Substitutions in a minibinder against a Trichomonas vaginalis protein

The target is a DUF3447 domain-containing protein from Trichomonas vaginalis.

Target sequence: MDLNFEYIAAHISDYINNENFFDTFDIRDIKTIMKYSRFTADQYVTLLKQSSSTINGKELYTCTRKANVTIKNFEEVVSILKSVKKYMKFNIFDGIIDFLKQHEEVINDSTNKTEILTFLI

Starting binder: PLSEEEEEKVRKAFRKEVEKTFDDEEEVDKLESLFMDRLKEVFGDDDYDDEDETAEDFLKHRIRLIYFLKRL

A model of the two together, with the target as the first chain:
């Protein structure tokens, strides 16, 4: 049975909160779904949290560097950083910097910069 | 785990780079203390593999973060 990954990505909200979702798909399937998806910050956090117990979280996080995530404000940046904390020892820091660069418009306040520095250092 | 010699080498390198960016000695002291707490937390664990962040990587990444945030 062939899965329609474009359909799954277009309806990602119906799938991502299902706890069996990460049991159903391997890392190649997840990478394909991410190619077609645009995530809200909450959906991206969900993806990161659930990957740690079901799919190799290191591989999934490495793949998520290309994910399209819509970030509305600084609070959403912090929520994502909190979700990646346990992966930091897996040499993913370049990906974190790339993420911050992509969303610099919501973090260019000196208070926000200090909070990020304190959290990530 | 890192030896005391390795920790001191990394601490000195971190402080040297932070002093280039920050004028305030209290802020430098706070950042150095936080950095060393995190270094000991990360490298006090015996569970390493080849893809894990090395102490040099740990240092280089934090210096890159500092420069990125200051330029922003």
């Amino acid at each position: 049975m062939d899965l329609n990954f474009e359909y799954i990505a277009a309806h990602i909200s119906d799938y991502i909160n299902n706890e069996n979702f990460f049991d159903t798909f391997d890392i190649r399937d997840i990478k394909t779904i991410m190619k077609y998806s645009r995530f809200t910050a909450d959906q991206y956090v969900t993806l990161l949290k659930q990957s740690s117990s079901t799919i190799n979280g290191k591989e999934l996080y490495t793949c998520t560097r290309k994910a399209n995530v819509t970030i509305k404000n600084f609070e959403e940046v912090v929520s994502i950083l909190k979700s990646v904390k346990k992966y930091m020892k897996f040499n993913i820091f370049d990906g974190i910097i790339d993420f911050l660069k992509q969303h610099e418009e919501v973090i260019n306040d000196s208070t926000n910069k200090t909070e990020i520095l304190t959290f990530l250092i | 785990p890192l030896s005391e010699e390795e920790e001191e080498k990394v601490r000195k390198a971190f402080r040297k780079e932070v002093e280039k960016t920050f004028d305030d000695e209290e802020e430098v002291d706070k950042l150095e203390s936080l950095f060393m707490d995190r270094l000991k937390e990360v490298f006090g664990d015996d569970d390493y593999d080849d893809e894990d962040e090395t102490a040099e990587d740990f240092l280089k990444h934090r210096i890159r973060l500092i420069y990125f945030l200051k330029r922003l």

Every structure and every judgment of binding here comes from computation, not from experiment.

The first mutant is D47→E + H61→N, and predicted affinity rises. On binder helix 3, H61 only lies against target F93. Asparagine keeps that contact and adds a hydrogen bond to target N91, a natural pairing of amides. This is the likelier cause, since loop position 47 makes no lasting contact either way. The mutant becomes the running best.

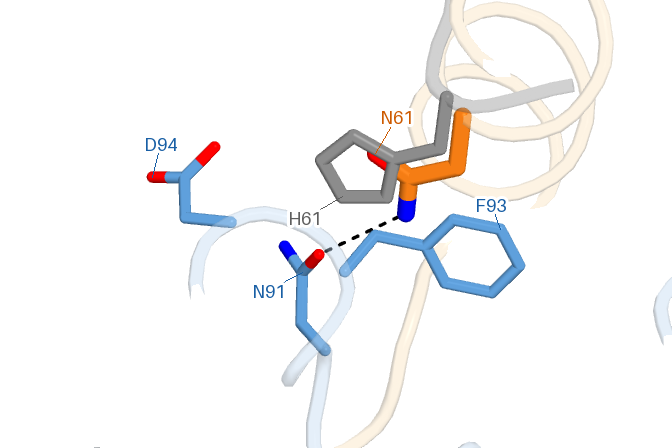
H61→N beside target N91, F93 and D94, with the old side chain gray, the new one orange and target residues blue. Here and below, any dashes link polar atoms that lie close in one sampled model; some don't hold up in repeat predictions, and the text doesn't count them.

With L34→N + K60→R + R64→E, predicted affinity falls. On helix 2, leucine 34 covers target T118 and I121, whereas asparagine merely grazes I121. On helix 3, R60 hardly reaches the target, and E64 trades a salt bridge with target D94 for one with K101. That leaves two negative charges close together, a plausible cost.

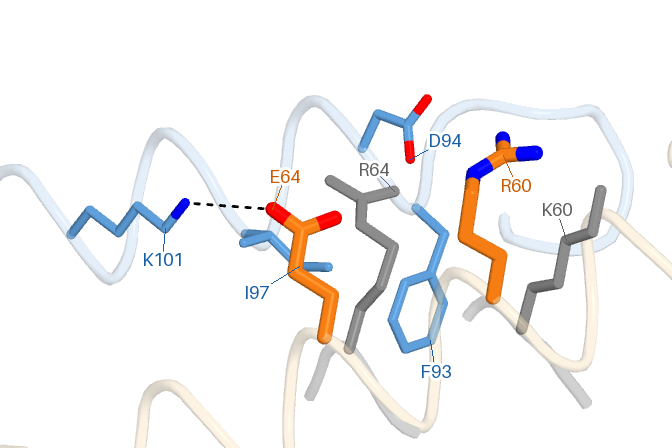
R64→E and K60→R with target F93, D94, I97 and K101.

Predicted affinity also falls for F58→W + N61→H + F68→Y, all on helix 3. Tryptophan reaches target M88 and K89. Tyrosine gains hydrogen bonds around target L100, K101 and E104 but leaves I97, and histidine gives up the bond to target N91. The new contacts apparently do not repay these losses.

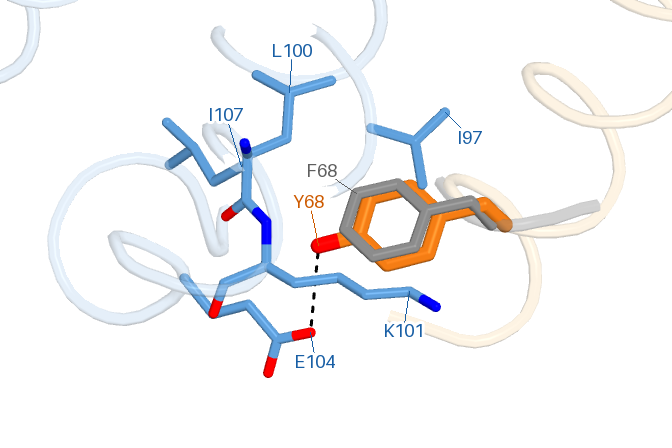
F68→Y with target I97, L100, K101, E104 and I107.

L31→R + R38→M makes predicted affinity fall sharply, and the binder cannot be placed reliably. In the running best, these helix 2 residues touch the target's tail: L31 meets L117, while R38 meets I121 and hydrogen-bonds to the T118 and F119 backbone. A charge beside L117 may be unwelcome, but no dependable structure confirms it.

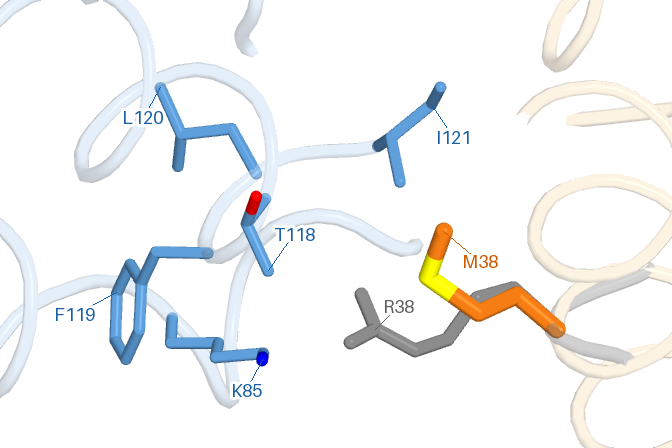
R38→M laid onto the earlier pose, with target K85 and T118 to I121.

R38→K + R64→K preserves both charges, yet predicted affinity falls. K64 still pairs with target D94, and K38 still touches target I121 but drops the backbone bonds. Elsewhere, binder E53 loses its main-chain hydrogen bond to target K89. Equal charge evidently does not guarantee the same fit.

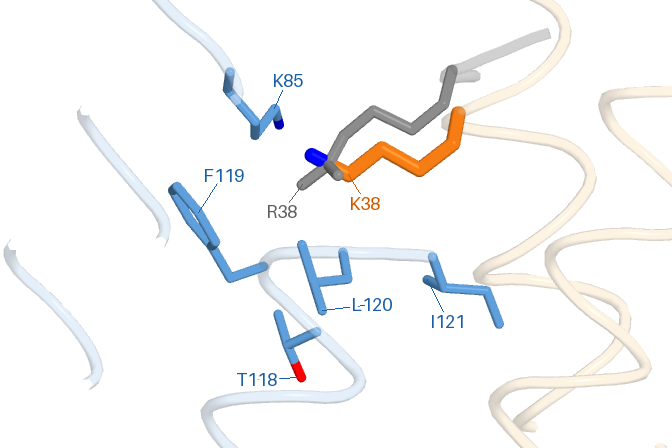
R38→K with target K85 and T118 to I121.

A large fall in predicted affinity follows L34→A + R38→K + D52→N. Alanine is too short to cover target T118 and I121 as leucine does, and K38 sits near the like charge of target K85 without arginine's backbone bonds. In the binder's loop, N52 loses a faint contact with target K89 and F90, and E53 again releases K89.

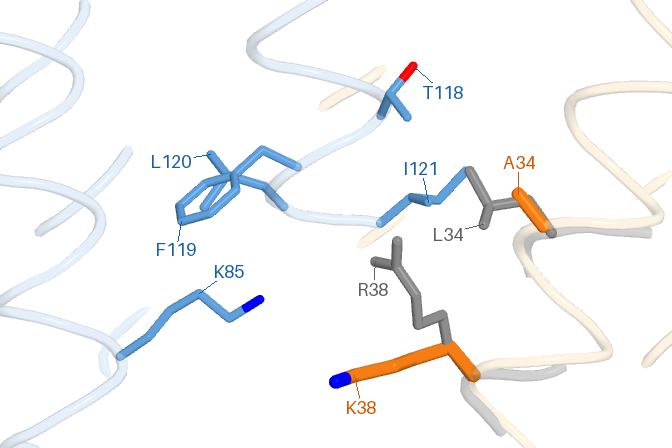
R38→K and L34→A with target K85 and T118 to I121.

For R38→P + E51→R, predicted affinity falls steeply. Proline still touches target I121, but it donates no hydrogen bond and may distort helix 2. Reversing the charge at loop position 51 removes a salt bridge with target K58, and binder E53 loses its bond to target K89.

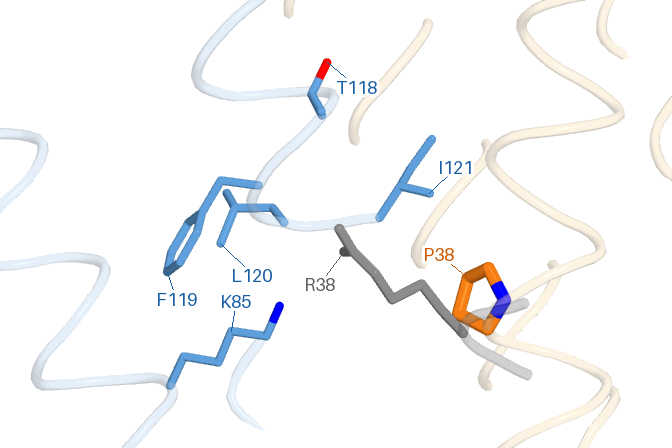
R38→P with target K85 and T118 to I121.

V18→A + R38→N + D52→E makes predicted affinity rise. Position 18, on helix 1, stays off the interface. N38 only brushes target I121, so arginine's backbone bonds prove dispensable, and removing its charge near target K85 may help. The longer E52 settles against target K89 and F90, while binder E51 gains a hydrogen bond to target N56 and binder F22 reaches target L117. No substitution can be credited alone, and all three pass into the new running best.

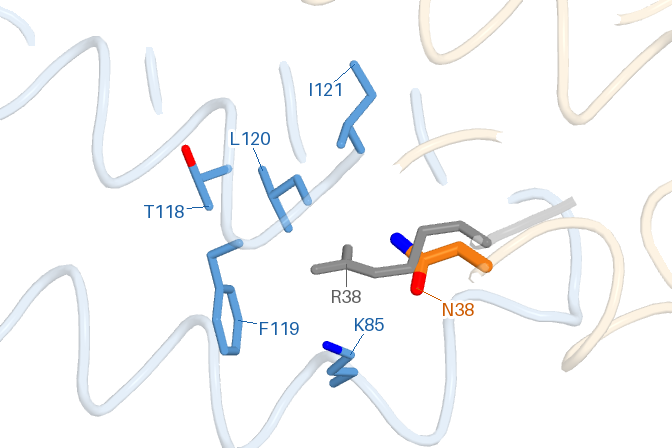
R38→N with target K85 and T118 to I121.

Predicted affinity falls heavily with R62→F + F68→W, and no trustworthy complex emerges. Phenylalanine cannot replace the hydrogen bond from R62 to the backbone of target I121. Tryptophan may be too bulky where F68 rests on target I97, L100 and K101, though neither explanation can be checked.

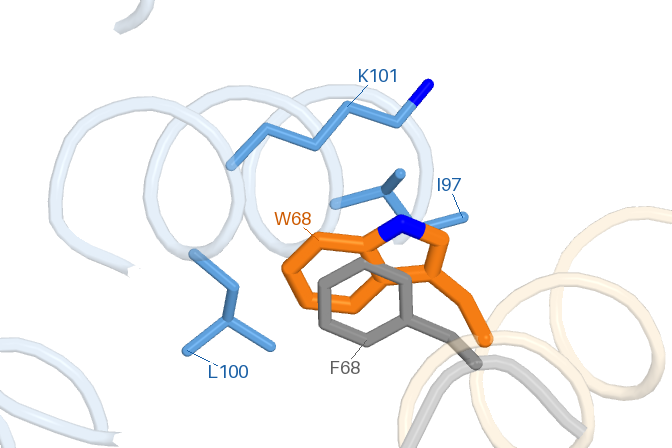
F68→W with target I97, L100 and K101.

E51→N + R62→M + R64→P brings another large fall in predicted affinity, again with an uncertain placement. The original side chains bond to target N56, I121 and D94, respectively. Methionine and proline cannot reproduce arginine's polar contacts, and proline could also bend helix 3.

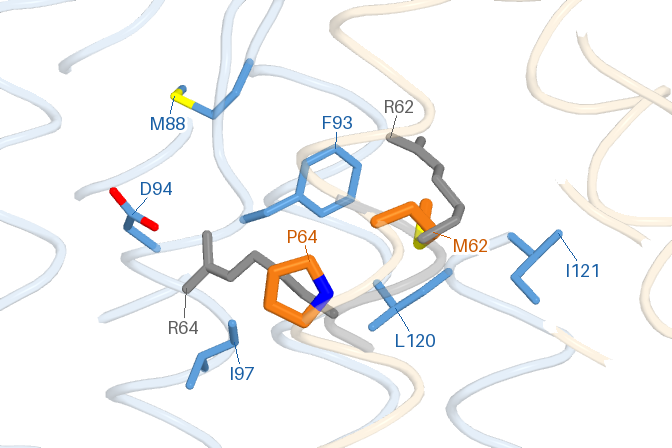
R62→M and R64→P with target M88, F93, D94, I97, L120 and I121.

Under R64→L + L65→R, predicted affinity falls a long way and the binder shifts position. L64 loses the salt bridge to target D94 and finds no replacement. L65 normally nestles among target F93, L117 and L120. Arginine leaves L117 and, despite bonding to the L120 backbone, brings a charge that probably suits this greasy patch poorly.

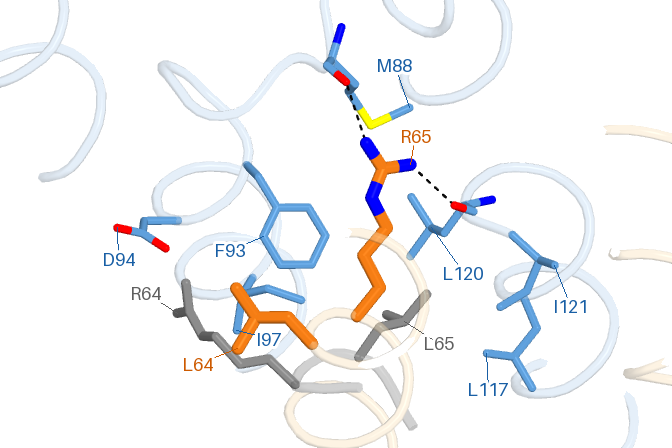
L65→R and R64→L with target M88, F93, D94, I97, L117, L120 and I121.

The mutant I66→L + L72→Y sends predicted affinity far down. On helix 3, L66 makes firmer contact with target L117 than isoleucine does. At the binder's C-terminus, however, L72 lies against target E104, I107 and K113, and tyrosine holds none of them. The ring may not fit where leucine does.

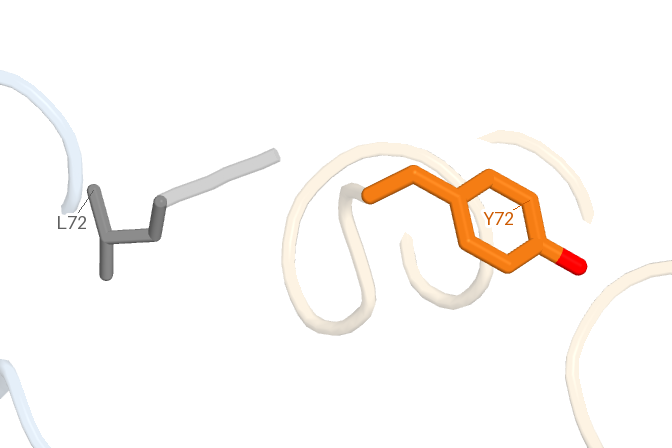
L72→Y with the old binder laid onto the new pose, and no target residue near enough to draw.

Predicted affinity falls greatly for E53→Y + L69→R. Tyrosine lies against target F90 and N91, but the loop's main-chain bond to K89 disappears. On helix 3, R69 keeps target L117 and exchanges I116 for T114. A displaced loop and poorer nonpolar burial could both contribute.

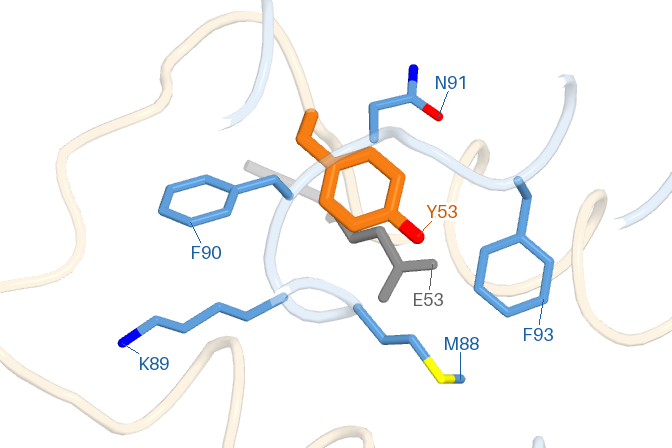
E53→Y with target M88, K89, F90, N91 and F93.

With L31→Q + F35→I + F58→I, predicted affinity falls sharply and the binding mode is unresolved. In the running best, L31 meets target L117, F35 meets target I121, and F58 skims I121. Making one polar and shrinking the others may weaken this hydrophobic cover or the binder's own core.

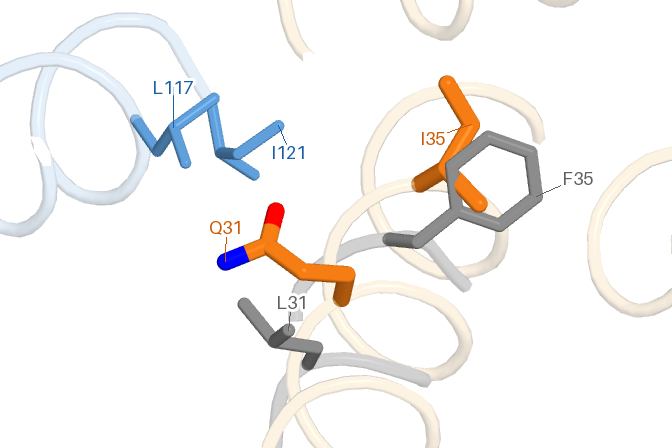
L31→Q and F35→I with target L117 and I121.

F22→D + E53→D produces a steep fall in predicted affinity, with no credible docking. Aspartate at loop position 22 puts a charge where a ring meets target L117. Shortening E53 could disturb its contacts with target K89 and N91, but the two effects cannot be separated.

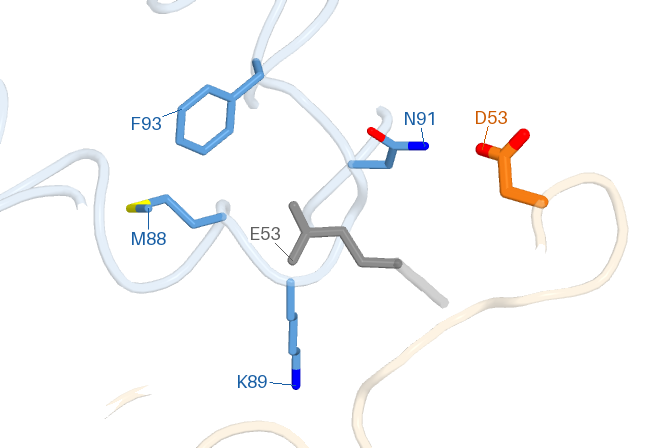
E53→D laid onto the earlier pose, with target M88, K89, N91 and F93.

For E53→Q + R62→L + I66→F, predicted affinity falls by a wide margin. Q53 keeps the bond to target K89 and adds others to the M88 and F90 backbone, while F66 rests on target L117. L62 keeps target F93 but lets go of I121, and binder F14, F22 and L31 all lose their hold on the target's tail. That lost packing may outweigh the new hydrogen bonds.

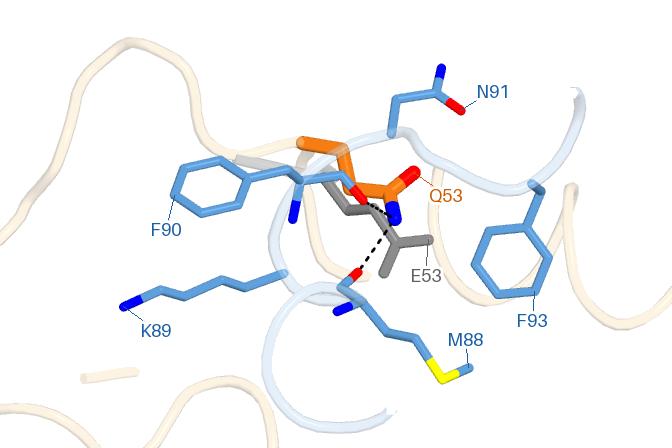
E53→Q with target M88, K89, F90, N91 and F93.

The best design overall carries V18→A + R38→N + D47→E + D52→E + H61→N. Its modelled interface is confident, and its predicted affinity is far above that of the starting binder.

Final binder: PLSEEEEEKVRKAFRKEAEKTFDDEEEVDKLESLFMDNLKEVFGDDEYDDEEETAEDFLKNRIRLIYFLKRL

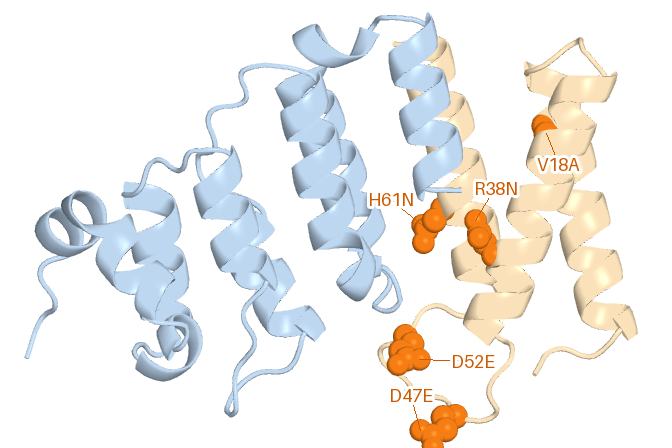
The whole final complex, target pale blue and binder pale orange, with side chains that differ from the start as orange spheres.

Because substitutions come in groups, the preferences at single positions are inferences. The predictions favor hydrophobic cover for the target's tail, L117 to I121, from binder F14, F22, L31, L34, F35, L65 and L69. Binder L65 also meets target F93, and F68 and L72 extend the contact along the target helix from I97 to K113.

Around this patch, they favor specific polar partners on the binder: N61 for target N91, R62 for the backbone of target I121, and R64 for target D94. Glutamates at binder positions 51 to 53 suit target N56 and the K89 to N91 loop, and a small neutral amide serves at position 38.

The predictions argue against charged or polar replacements in the hydrophobic patch, larger rings at binder positions 68 and 72, proline within the helices, and extra hydrogen bonds gained at the expense of existing packing.